Researcher: The target is a reverse transcriptase RNase H-like domain-containing protein from the fungus Austropuccinia psidii MF-1, possibly one domain of it. The binder is a 93-residue minibinder.
Target sequence: MTVDRVKAFESLKEALTTAPLLLMPDFKLPFKLYIDASGDGLGAALHQVQIINDKPVERPICFISRKIKPTEARYGASQMECLCLVWALEKLNYSLEGCVFEVITDCTDVKSLLNMKTPNRHMLRWQIAIQEHRSNMTIVHKNADGLSR
Starting binder sequence: SNPYSPLDIDNLKGRIRKLKGALKELEEQEEIAEHGDPEGTGNMNFAMIGFDENGRPVVITANSKDLEQVRKAKRLVEKQIEIAEKELKKKEQ

This is the structural model for those sequences.
Amino acid sequence: MTVDRVKAFESLKEALTTAPLLLMPDFKLPFKLYIDASGDGLGAALHQVQIINDKPVERPICFISRKIKPTEARYGASQMECLCLVWALEKLNYSLEGCVFEVITDCTDVKSLLNMKTPNRHMLRWQIAIQEHRSNMTIVHKNADGLSR
Amino acid sequence: SNPYSPLDIDNLKGRIRKLKGALKELEEQEEIAEHGDPEGTGNMNFAMIGFDENGRPVVITANSKDLEQVRKAKRLVEKQIEIAEKELKKKEQ
């Protein structure tokens, strides 16, 4: 899944027109954090599945994005996605603190890179930066059925 | 009407915490918009669902390159915190 600034904004606007009173997140329910990195920038969208009229409805909650810095242009695709997760967790810490959530990524290597036992200096800093979220966070590759596969 | 009155105490506390986090982020973006980006942190876009001055749901947006947009978003978030904290005090009586 690609997180795009325009698509994320339009998704929030659409949510306002369908069920305004149901737009408030329920902090007892899990969140979904979509991350996507490209050569141009980083993006993250926070969603929550809520039960509306006995059916699950996925609702957008917020969106952040930024352009990459010149010093970040050297990262490969997998490293850029890891940076995106670290950045998103830092910026959304107040939203995610104490909450259970899934991280949805299209990069198969993010989970292994953030858990590798012999990280280089950059990866170690990133592993430390996400440490407070590890007990509440599950990293899922998009297009996977998650644990049922 | 007050968009926070239907929330139970736990969800209201959670919303206030998230609003305060958004305010802290908007304060950072305001600093960048006023004084530039000396640390090279880059332009950041932010969007969330909130409420306008009349209590109507809106998308609150901010971009650190647009000082007026950041200030408008900051004012809306500050007002929502005020309303939500007042409601919390009522529910905890």
How does the starting design sit, and how far can the answer be trusted?

Modeller: No one has measured binding here; every structure and every effect we discuss comes out of a structure prediction model. In that model, the binder lays its first loop, helix 1 and two strands against the target. Leu7 in the loop and Arg15 on the helix rest on target Met24. Farther along the helix, Glu25 and Glu28 pair their negative charges with target Lys91. Strand 1 runs beside a target strand: the backbones of the binder's Asn45, Ala47 and Ile49 hydrogen-bond with those of target Ser65, Phe63 and Ile61. Ile49 also reaches target Leu12, Leu16 and Leu23, and Val59 on strand 2 covers target Phe9, Leu12, Lys13 and Leu16.

Researcher: Start with helix 1. Assume p.Gly14Leu were introduced. Is binding to the target predicted to drop?

Modeller: Gly14 has no side chain to offer and only grazes target Phe27. No, binding is predicted to rise, so this becomes the best design so far. Leu14 now packs against Phe27, probably because a nonpolar side chain fills space beside an aromatic ring. The binder's Asp8 loses its salt bridge with target Lys28, evidently an affordable loss.

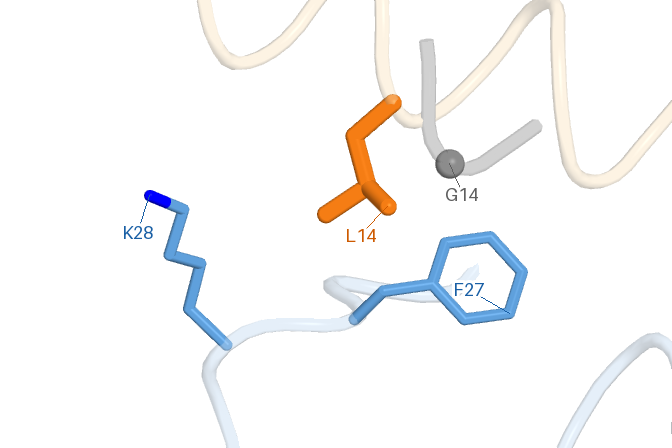
Close-up of p.Gly14Leu beside target Phe27 and Lys28, with the old side chain in gray, the new one in orange and the target's residues in blue. Throughout, dashed lines are the polar contacts of just the one model drawn; a bond that most other predictions lack is treated as absent in the text.

Researcher: Next, a candidate with two substitutions, p.Met44Gln on strand 1 and p.Pro57Ile on strand 2. How does it stack up against the best design so far on binding?

Modeller: Met44 lies on target Ile64, Trp87 and Lys91, while Pro57 touches target Leu16. The candidate is predicted to fall far behind, so it is set aside. Gln44 meets only target Arg66, and Ile57 makes little more than a glancing contact with target Leu23. A polar amide is likely a poor replacement for methionine beside Ile64 and Trp87, but the pair can't be separated here.

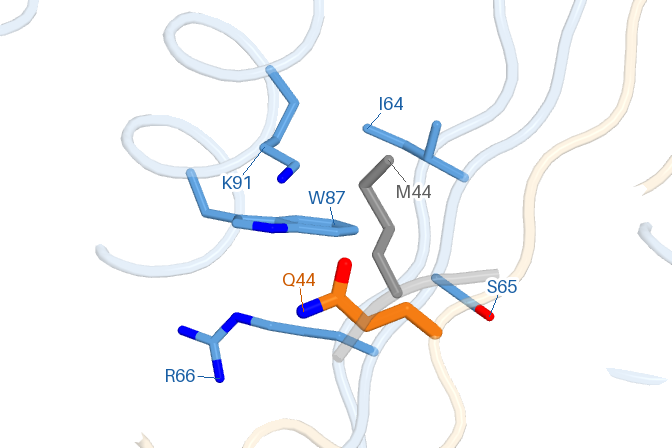
Close-up of p.Met44Gln with target Ile64, Ser65, Arg66, Trp87 and Lys91.

Researcher: Does combining p.Thr41Lys, in the loop before strand 1, with p.Phe46Leu, on that strand, disrupt the binder's association with the target?

Modeller: Thr41 rests on target Lys69, and Phe46 on target Ile64. No, association is predicted to be promoted, and both substitutions are carried forward with Leu14. Yet Lys41 hardly meets Lys69, and Leu46 simply keeps the Ile64 contact. The contacts don't explain the gain, and neither substitution can claim it alone.

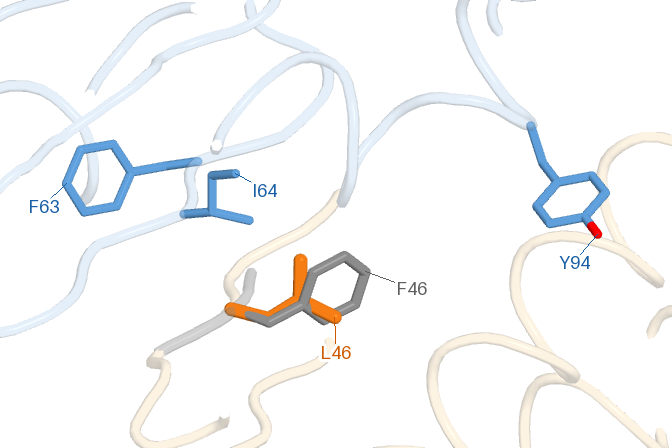
Close-up of p.Phe46Leu with target Phe63, Ile64 and Tyr94.

Researcher: Now four together: p.Leu7Arg in the first loop, and p.Leu14Val, p.Glu25Asn and p.Glu28Trp on helix 1. Would you keep this variant or drop it?

Modeller: Leu7 touches target Met24, Leu14 covers target Phe27, Glu25 lies on target Lys91, and Glu28 is only just within reach of that lysine. Drop it; binding is predicted to suffer badly. Arg7 finds no lasting partner, Val14 keeps Phe27, Asn25 hydrogen-bonds to the backbone of Lys91, and Trp28 gains little. The binder also shifts on the target. Removing two negative charges near a lysine may contribute, though four substitutions share the blame.

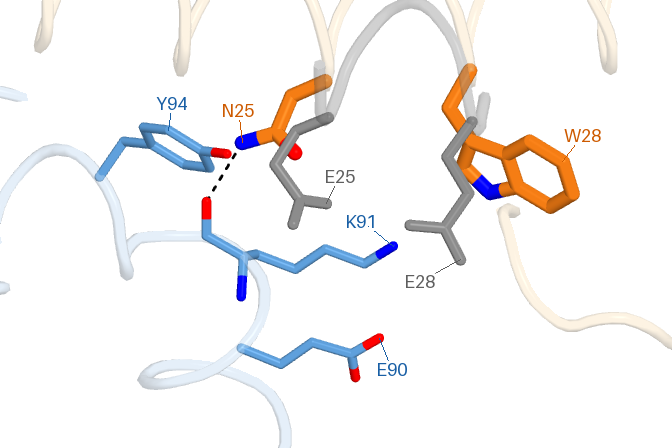
Close-up of p.Glu25Asn and p.Glu28Trp with target Glu90, Lys91 and Tyr94.

Researcher: Does p.Arg15Leu on helix 1 leave the binding affinity of the binder intact?

Modeller: Arg15 spreads over target Met24, Pro25 and Phe27, and its side chain hydrogen-bonds to the backbone of Pro25. No, affinity is predicted to drop, and the best design so far stands. Leu15 keeps only Phe27. Leucine's side chain cannot hydrogen-bond, which may be the cost in this setting; new polar contacts from the binder's Asp8, Asp10 and Asn11 don't make up for it.

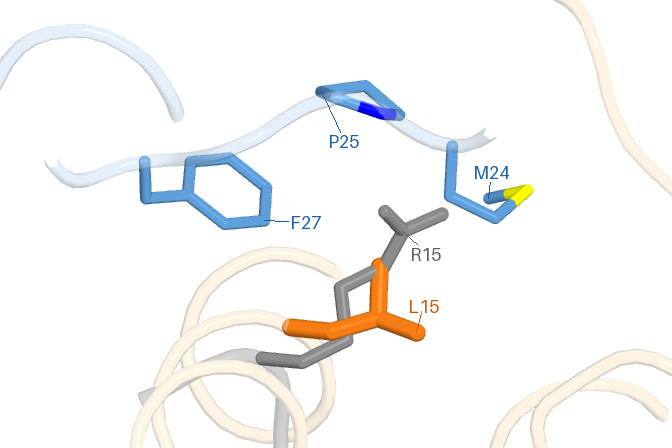
Close-up of p.Arg15Leu with target Met24, Pro25 and Phe27.

Researcher: One helical turn on, is p.Lys18Leu a gain-of-affinity substitution?

Modeller: Lys18 packs along target Phe27, Tyr94 and Ser95 and hydrogen-bonds to the backbone of Tyr94, Ser95 and Glu97. No, affinity is predicted to be essentially unchanged, so the lysine stays. Leu18 turns to target Pro25 and Ser95. Nonpolar contact may be offsetting the lost hydrogen bonds.

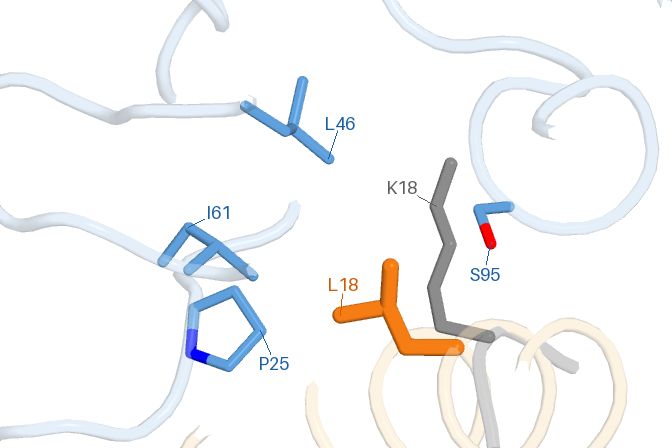
Close-up of p.Lys18Leu with target Pro25, Leu46, Ile61 and Ser95, the old binder laid onto the new pose.

Researcher: Assume p.Ile49Pro were introduced in strand 1. Is binding to the target predicted to drop?

Modeller: Ile49 packs on target Leu12, Leu16 and Leu23, and its backbone pairs with that of Ile61. No, binding is predicted to stay about level, and Ile49 is retained. Pro49 loses the backbone pairing but lies against target Leu22, Leu23 and Met24. Staying nonpolar among nonpolar neighbors may be what limits the damage.

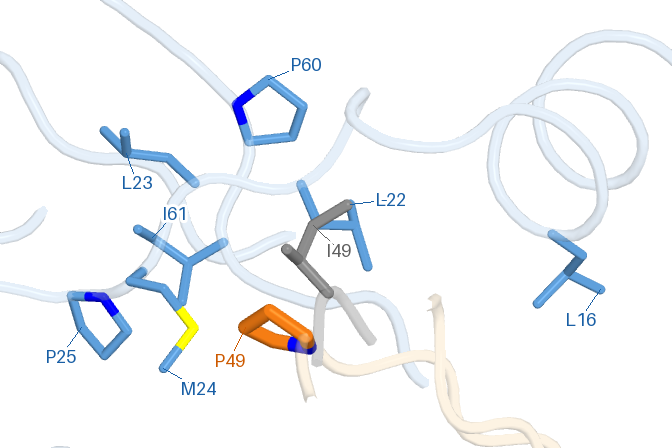
Close-up of p.Ile49Pro with target Leu16, Leu22, Leu23, Met24, Pro25, Pro60 and Ile61.

Researcher: How does a candidate carrying p.Asn43His, p.Asn45Phe, p.Ala47Phe and p.Met48Arg, all in or just before strand 1, stack up against the best design so far on binding?

Modeller: Asn43 brushes target Ser65 and Arg66. Asn45 hydrogen-bonds to Ser65 through both backbone and side chain, Ala47 pairs by backbone with Phe63, and Met48 touches target Cys62. The candidate is predicted to be far behind. The model doesn't place the new side chains reliably, so their contacts can't be described. Swapping nonpolar Met48 for a charged arginine may hurt, but nothing here isolates it.

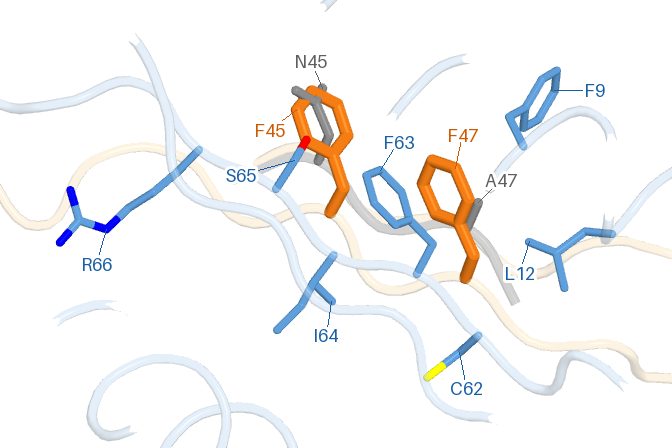
Close-up of p.Ala47Phe and p.Asn45Phe with target Phe9, Leu12, Cys62, Phe63, Ile64, Ser65 and Arg66, the variant laid onto the earlier design's pose.

Researcher: Does p.Ala47Met alone disrupt the binder's association with the target?

Modeller: Ala47 contributes its backbone pairing with target Phe63. No, association is predicted to be more or less unaffected, so alanine remains. Met47 keeps the pairing and adds contacts with target Arg5, Phe9, Leu12 and Phe63. Meanwhile the binder's Pro3, Tyr4 and Leu7 all lose target Met24, which may cancel the gain from a larger nonpolar side chain.

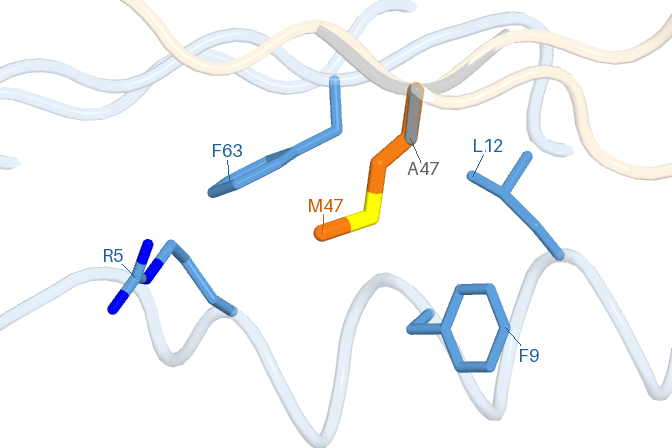
Close-up of p.Ala47Met with target Arg5, Phe9, Leu12 and Phe63.

Researcher: Consider p.Leu7Glu, p.Glu28Lys, p.Glu39Leu and p.Ile49Met together. Would you keep this variant or drop it?

Modeller: Leu7 rests on target Met24, Glu28 lies at the edge of target Lys91, Glu39 has no stable partner, and Ile49 packs on target Leu12, Leu16 and Leu23 while pairing with Ile61. Drop it; binding is predicted to suffer severely. Glu7 and Lys28 hold no lasting contacts, and Leu39 merely skims target Lys69. Met49 keeps Leu12, Leu16 and the backbone pairing. Trading leucine for a charged residue beside Met24 is a plausible part of the loss, not a proven one.

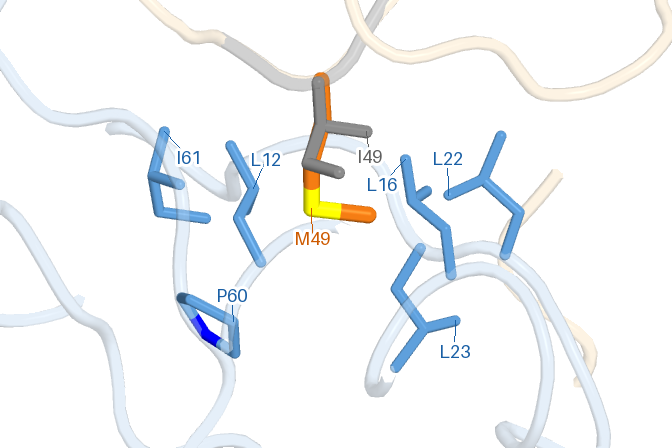
Close-up of p.Ile49Met with target Leu12, Leu16, Leu22, Leu23, Pro60 and Ile61.

Researcher: At the end of strand 1, does p.Phe51Tyr leave the binding affinity of the binder intact?

Modeller: Phe51 packs on target Met24. Yes, affinity is predicted to be roughly intact, and Phe51 stays. The binder shifts, and Tyr51 packs on target Arg59, pairs by backbone with Leu22 and hydrogen-bonds through its side chain to the backbone of Pro60. Tyrosine is still aromatic but adds a polar group, so new polar contacts may balance the lost hold on Met24.

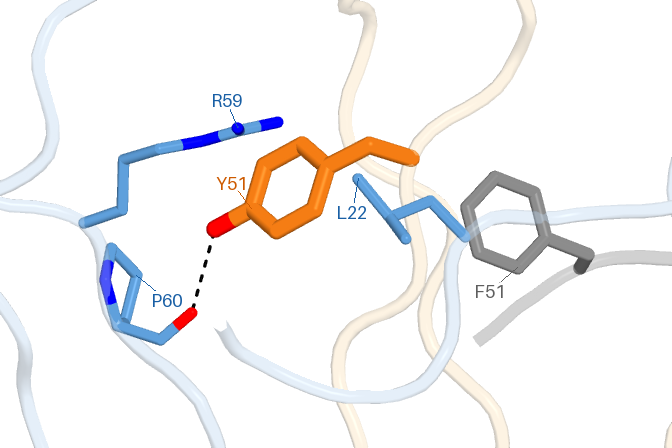
Close-up of p.Phe51Tyr with target Leu22, Arg59 and Pro60, the old binder laid onto the new pose.

Researcher: Is p.Arg15Leu, now joined by p.Pro6Ala in the first loop, a gain-of-affinity combination?

Modeller: Pro6 has no stable target contact; Arg15 still covers target Met24, Pro25 and Phe27 and hydrogen-bonds to the backbone of Pro25. No, the pair is predicted to reduce affinity. Ala6 remains without a partner, and Leu15 keeps Met24 and Phe27 but not Pro25. The missing hydrogen bond again offers a possible reason, as it did for leucine alone.

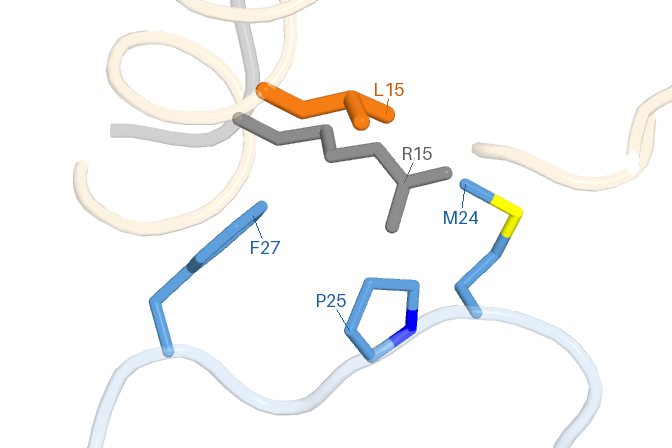
Close-up of p.Arg15Leu, from the candidate that also carries p.Pro6Ala, with target Met24, Pro25 and Phe27.

Researcher: Assume p.Met44Glu were introduced by itself. Is binding to the target predicted to drop?

Modeller: Met44 packs on target Ile64, Trp87 and Lys91. Yes, it is predicted to drop, so methionine stays. Glu44 forms a salt bridge with Lys91 and touches Arg66, but gives up Ile64 and Trp87. The attraction between charges apparently doesn't repay the lost nonpolar contact.

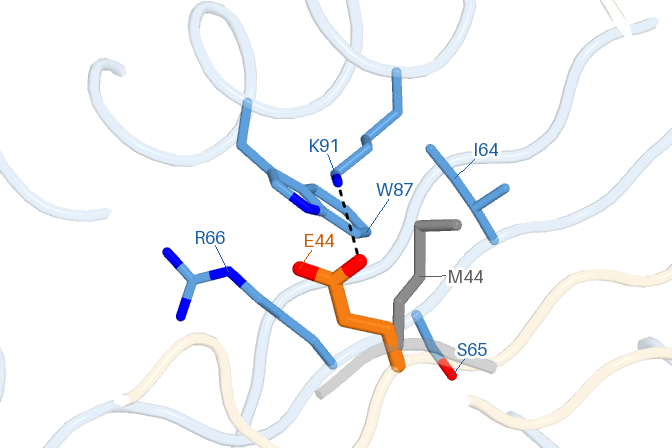
Close-up of p.Met44Glu with target Ile64, Ser65, Arg66, Trp87 and Lys91.

Researcher: How does a candidate with p.Gly21Pro and p.Glu28Arg on helix 1, p.Lys41Pro in the loop and p.Phe51Leu on strand 1 stack up against the best design so far on binding?

Modeller: Gly21 only skirts target Tyr94, Glu28 sits at the margin of target Lys91, Lys41 is loosely near target Lys69, and Phe51 packs on target Met24. The candidate is predicted to be far behind. Pro21 does pack on Tyr94, but Arg28 and Pro41 hold nothing, and Leu51 pairs by backbone with Leu21 as the binder shifts. Reversing the charge near Lys91 could be harmful, though the four effects are tangled.

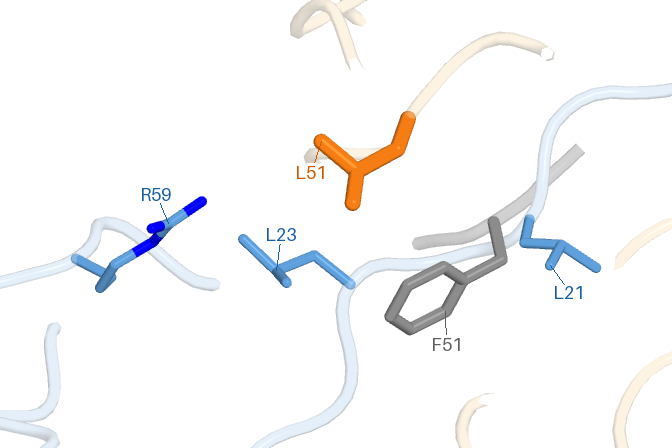
Close-up of p.Phe51Leu with target Leu21, Leu23 and Arg59, the old binder laid onto the new pose.

Researcher: Does the set p.Arg15Tyr, p.Lys18Ala, p.Lys24Pro and p.Asn45Phe disrupt the binder's association with the target?

Modeller: Arg15 and Lys18 have the contacts already described, Lys24 packs on and hydrogen-bonds to target Tyr94, and Asn45 holds Ser65 by backbone and side chain. No, association is predicted to be largely unaffected, and none of the four is adopted. Tyr15 keeps Met24, Pro25 and Phe27; Ala18 keeps Phe27 and Ser95; Pro24 loses Tyr94. Phe45 retains the backbone pairing and packs on target Arg5 and Phe63. Added aromatic contact may compensate for lost polar ones.

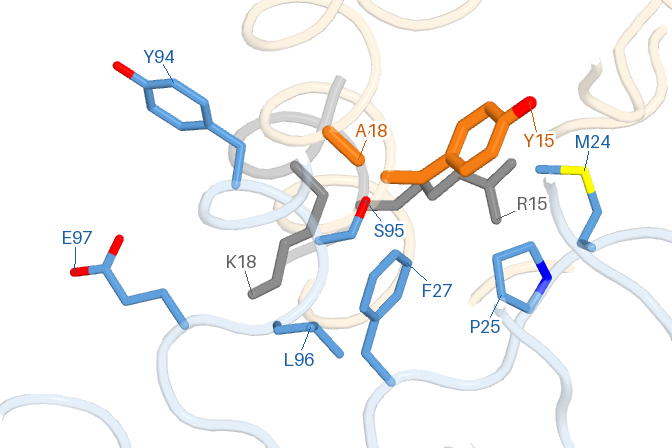
Close-up of p.Lys18Ala and p.Arg15Tyr with target Met24, Pro25, Phe27, Tyr94, Ser95, Leu96 and Glu97.

Researcher: Another four: p.Arg15Leu, p.Lys18Leu and p.Ile32Val on helix 1, with p.Ile49Pro on strand 1. Would you keep this variant or drop it?

Modeller: Arg15 and Lys18 again begin with their mixed packing and hydrogen bonds, Ile32 touches nothing on the target, and Ile49 packs on the leucines and pairs with Ile61. Keep it; binding is predicted to improve, and all four join the best design so far. The binder shifts: Leu15 meets target Leu23 and Pro25, Leu18 meets Leu23, Pro25, Ile61 and Ser95, and Pro49 meets Leu16 and Leu23. Val32 still has no contact. Three nonpolar side chains sharing one nonpolar patch may succeed where they did not singly, but the credit belongs to the set.

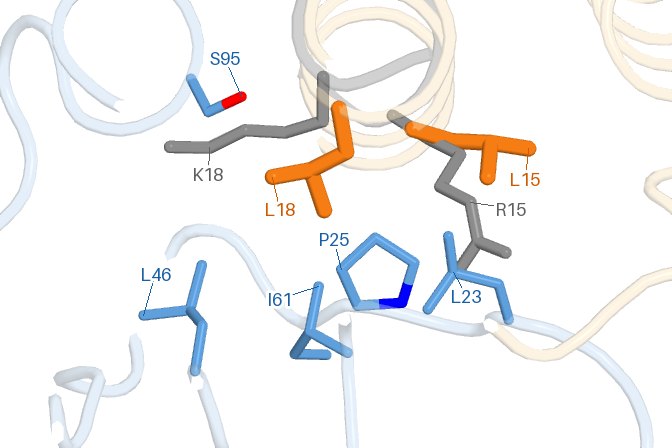
Close-up of p.Lys18Leu and p.Arg15Leu with target Leu23, Pro25, Leu46, Ile61 and Ser95, the old binder laid onto the new pose.

Researcher: With every candidate weighed, which design comes out on top?

Modeller: That last one. It carries p.Gly14Leu, p.Arg15Leu, p.Lys18Leu, p.Ile32Val, p.Thr41Lys, p.Phe46Leu and p.Ile49Pro, and is predicted to be far better than the starting design, with a confidently modelled interface.
Final binder sequence: SNPYSPLDIDNLKLLIRLLKGALKELEEQEEVAEHGDPEGKGNMNLAMPGFDENGRPVVITANSKDLEQVRKAKRLVEKQIEIAEKELKKKEQ

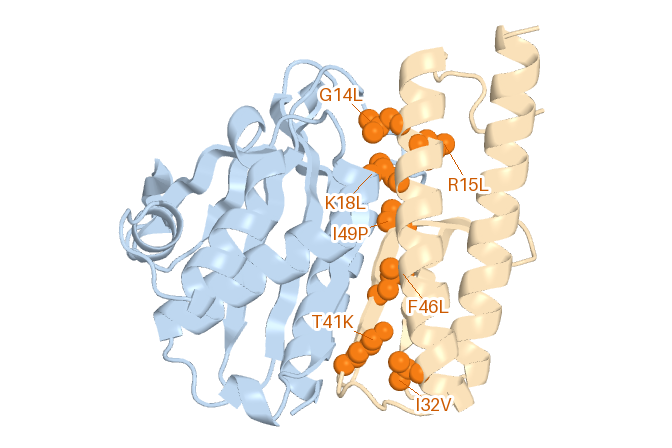
The whole final complex, target in pale blue and binder in pale orange, with the side chains that differ from the start as orange spheres.

Researcher: So what does this target want from a binder?

Modeller: The predictions favor a nonpolar helix face at positions 14, 15 and 18, set against target Leu23, Pro25 and Phe27. Leucine at 14 helps by itself. At 15 it is predicted to hurt alone and to work only within the final set; at 18 it is neutral alone.

Position 44 favors methionine: glutamate alone weakens predicted binding, and glutamine does no better in company. Position 49 tolerates proline, and 47 tolerates methionine. Asn45 earns its place by pairing with Ser65, although phenylalanine is tolerated there in one mixed set.

Keep Glu25 and Glu28 facing Lys91, and Leu7 near Met24. Candidates that replace Glu28, or put a charge at position 7, all fare far worse in the predictions, but always with other substitutions present, so that advice is cautious. Above all, avoid trading nonpolar contact for a lone charge, and judge neighboring positions together, since their effects here don't simply add.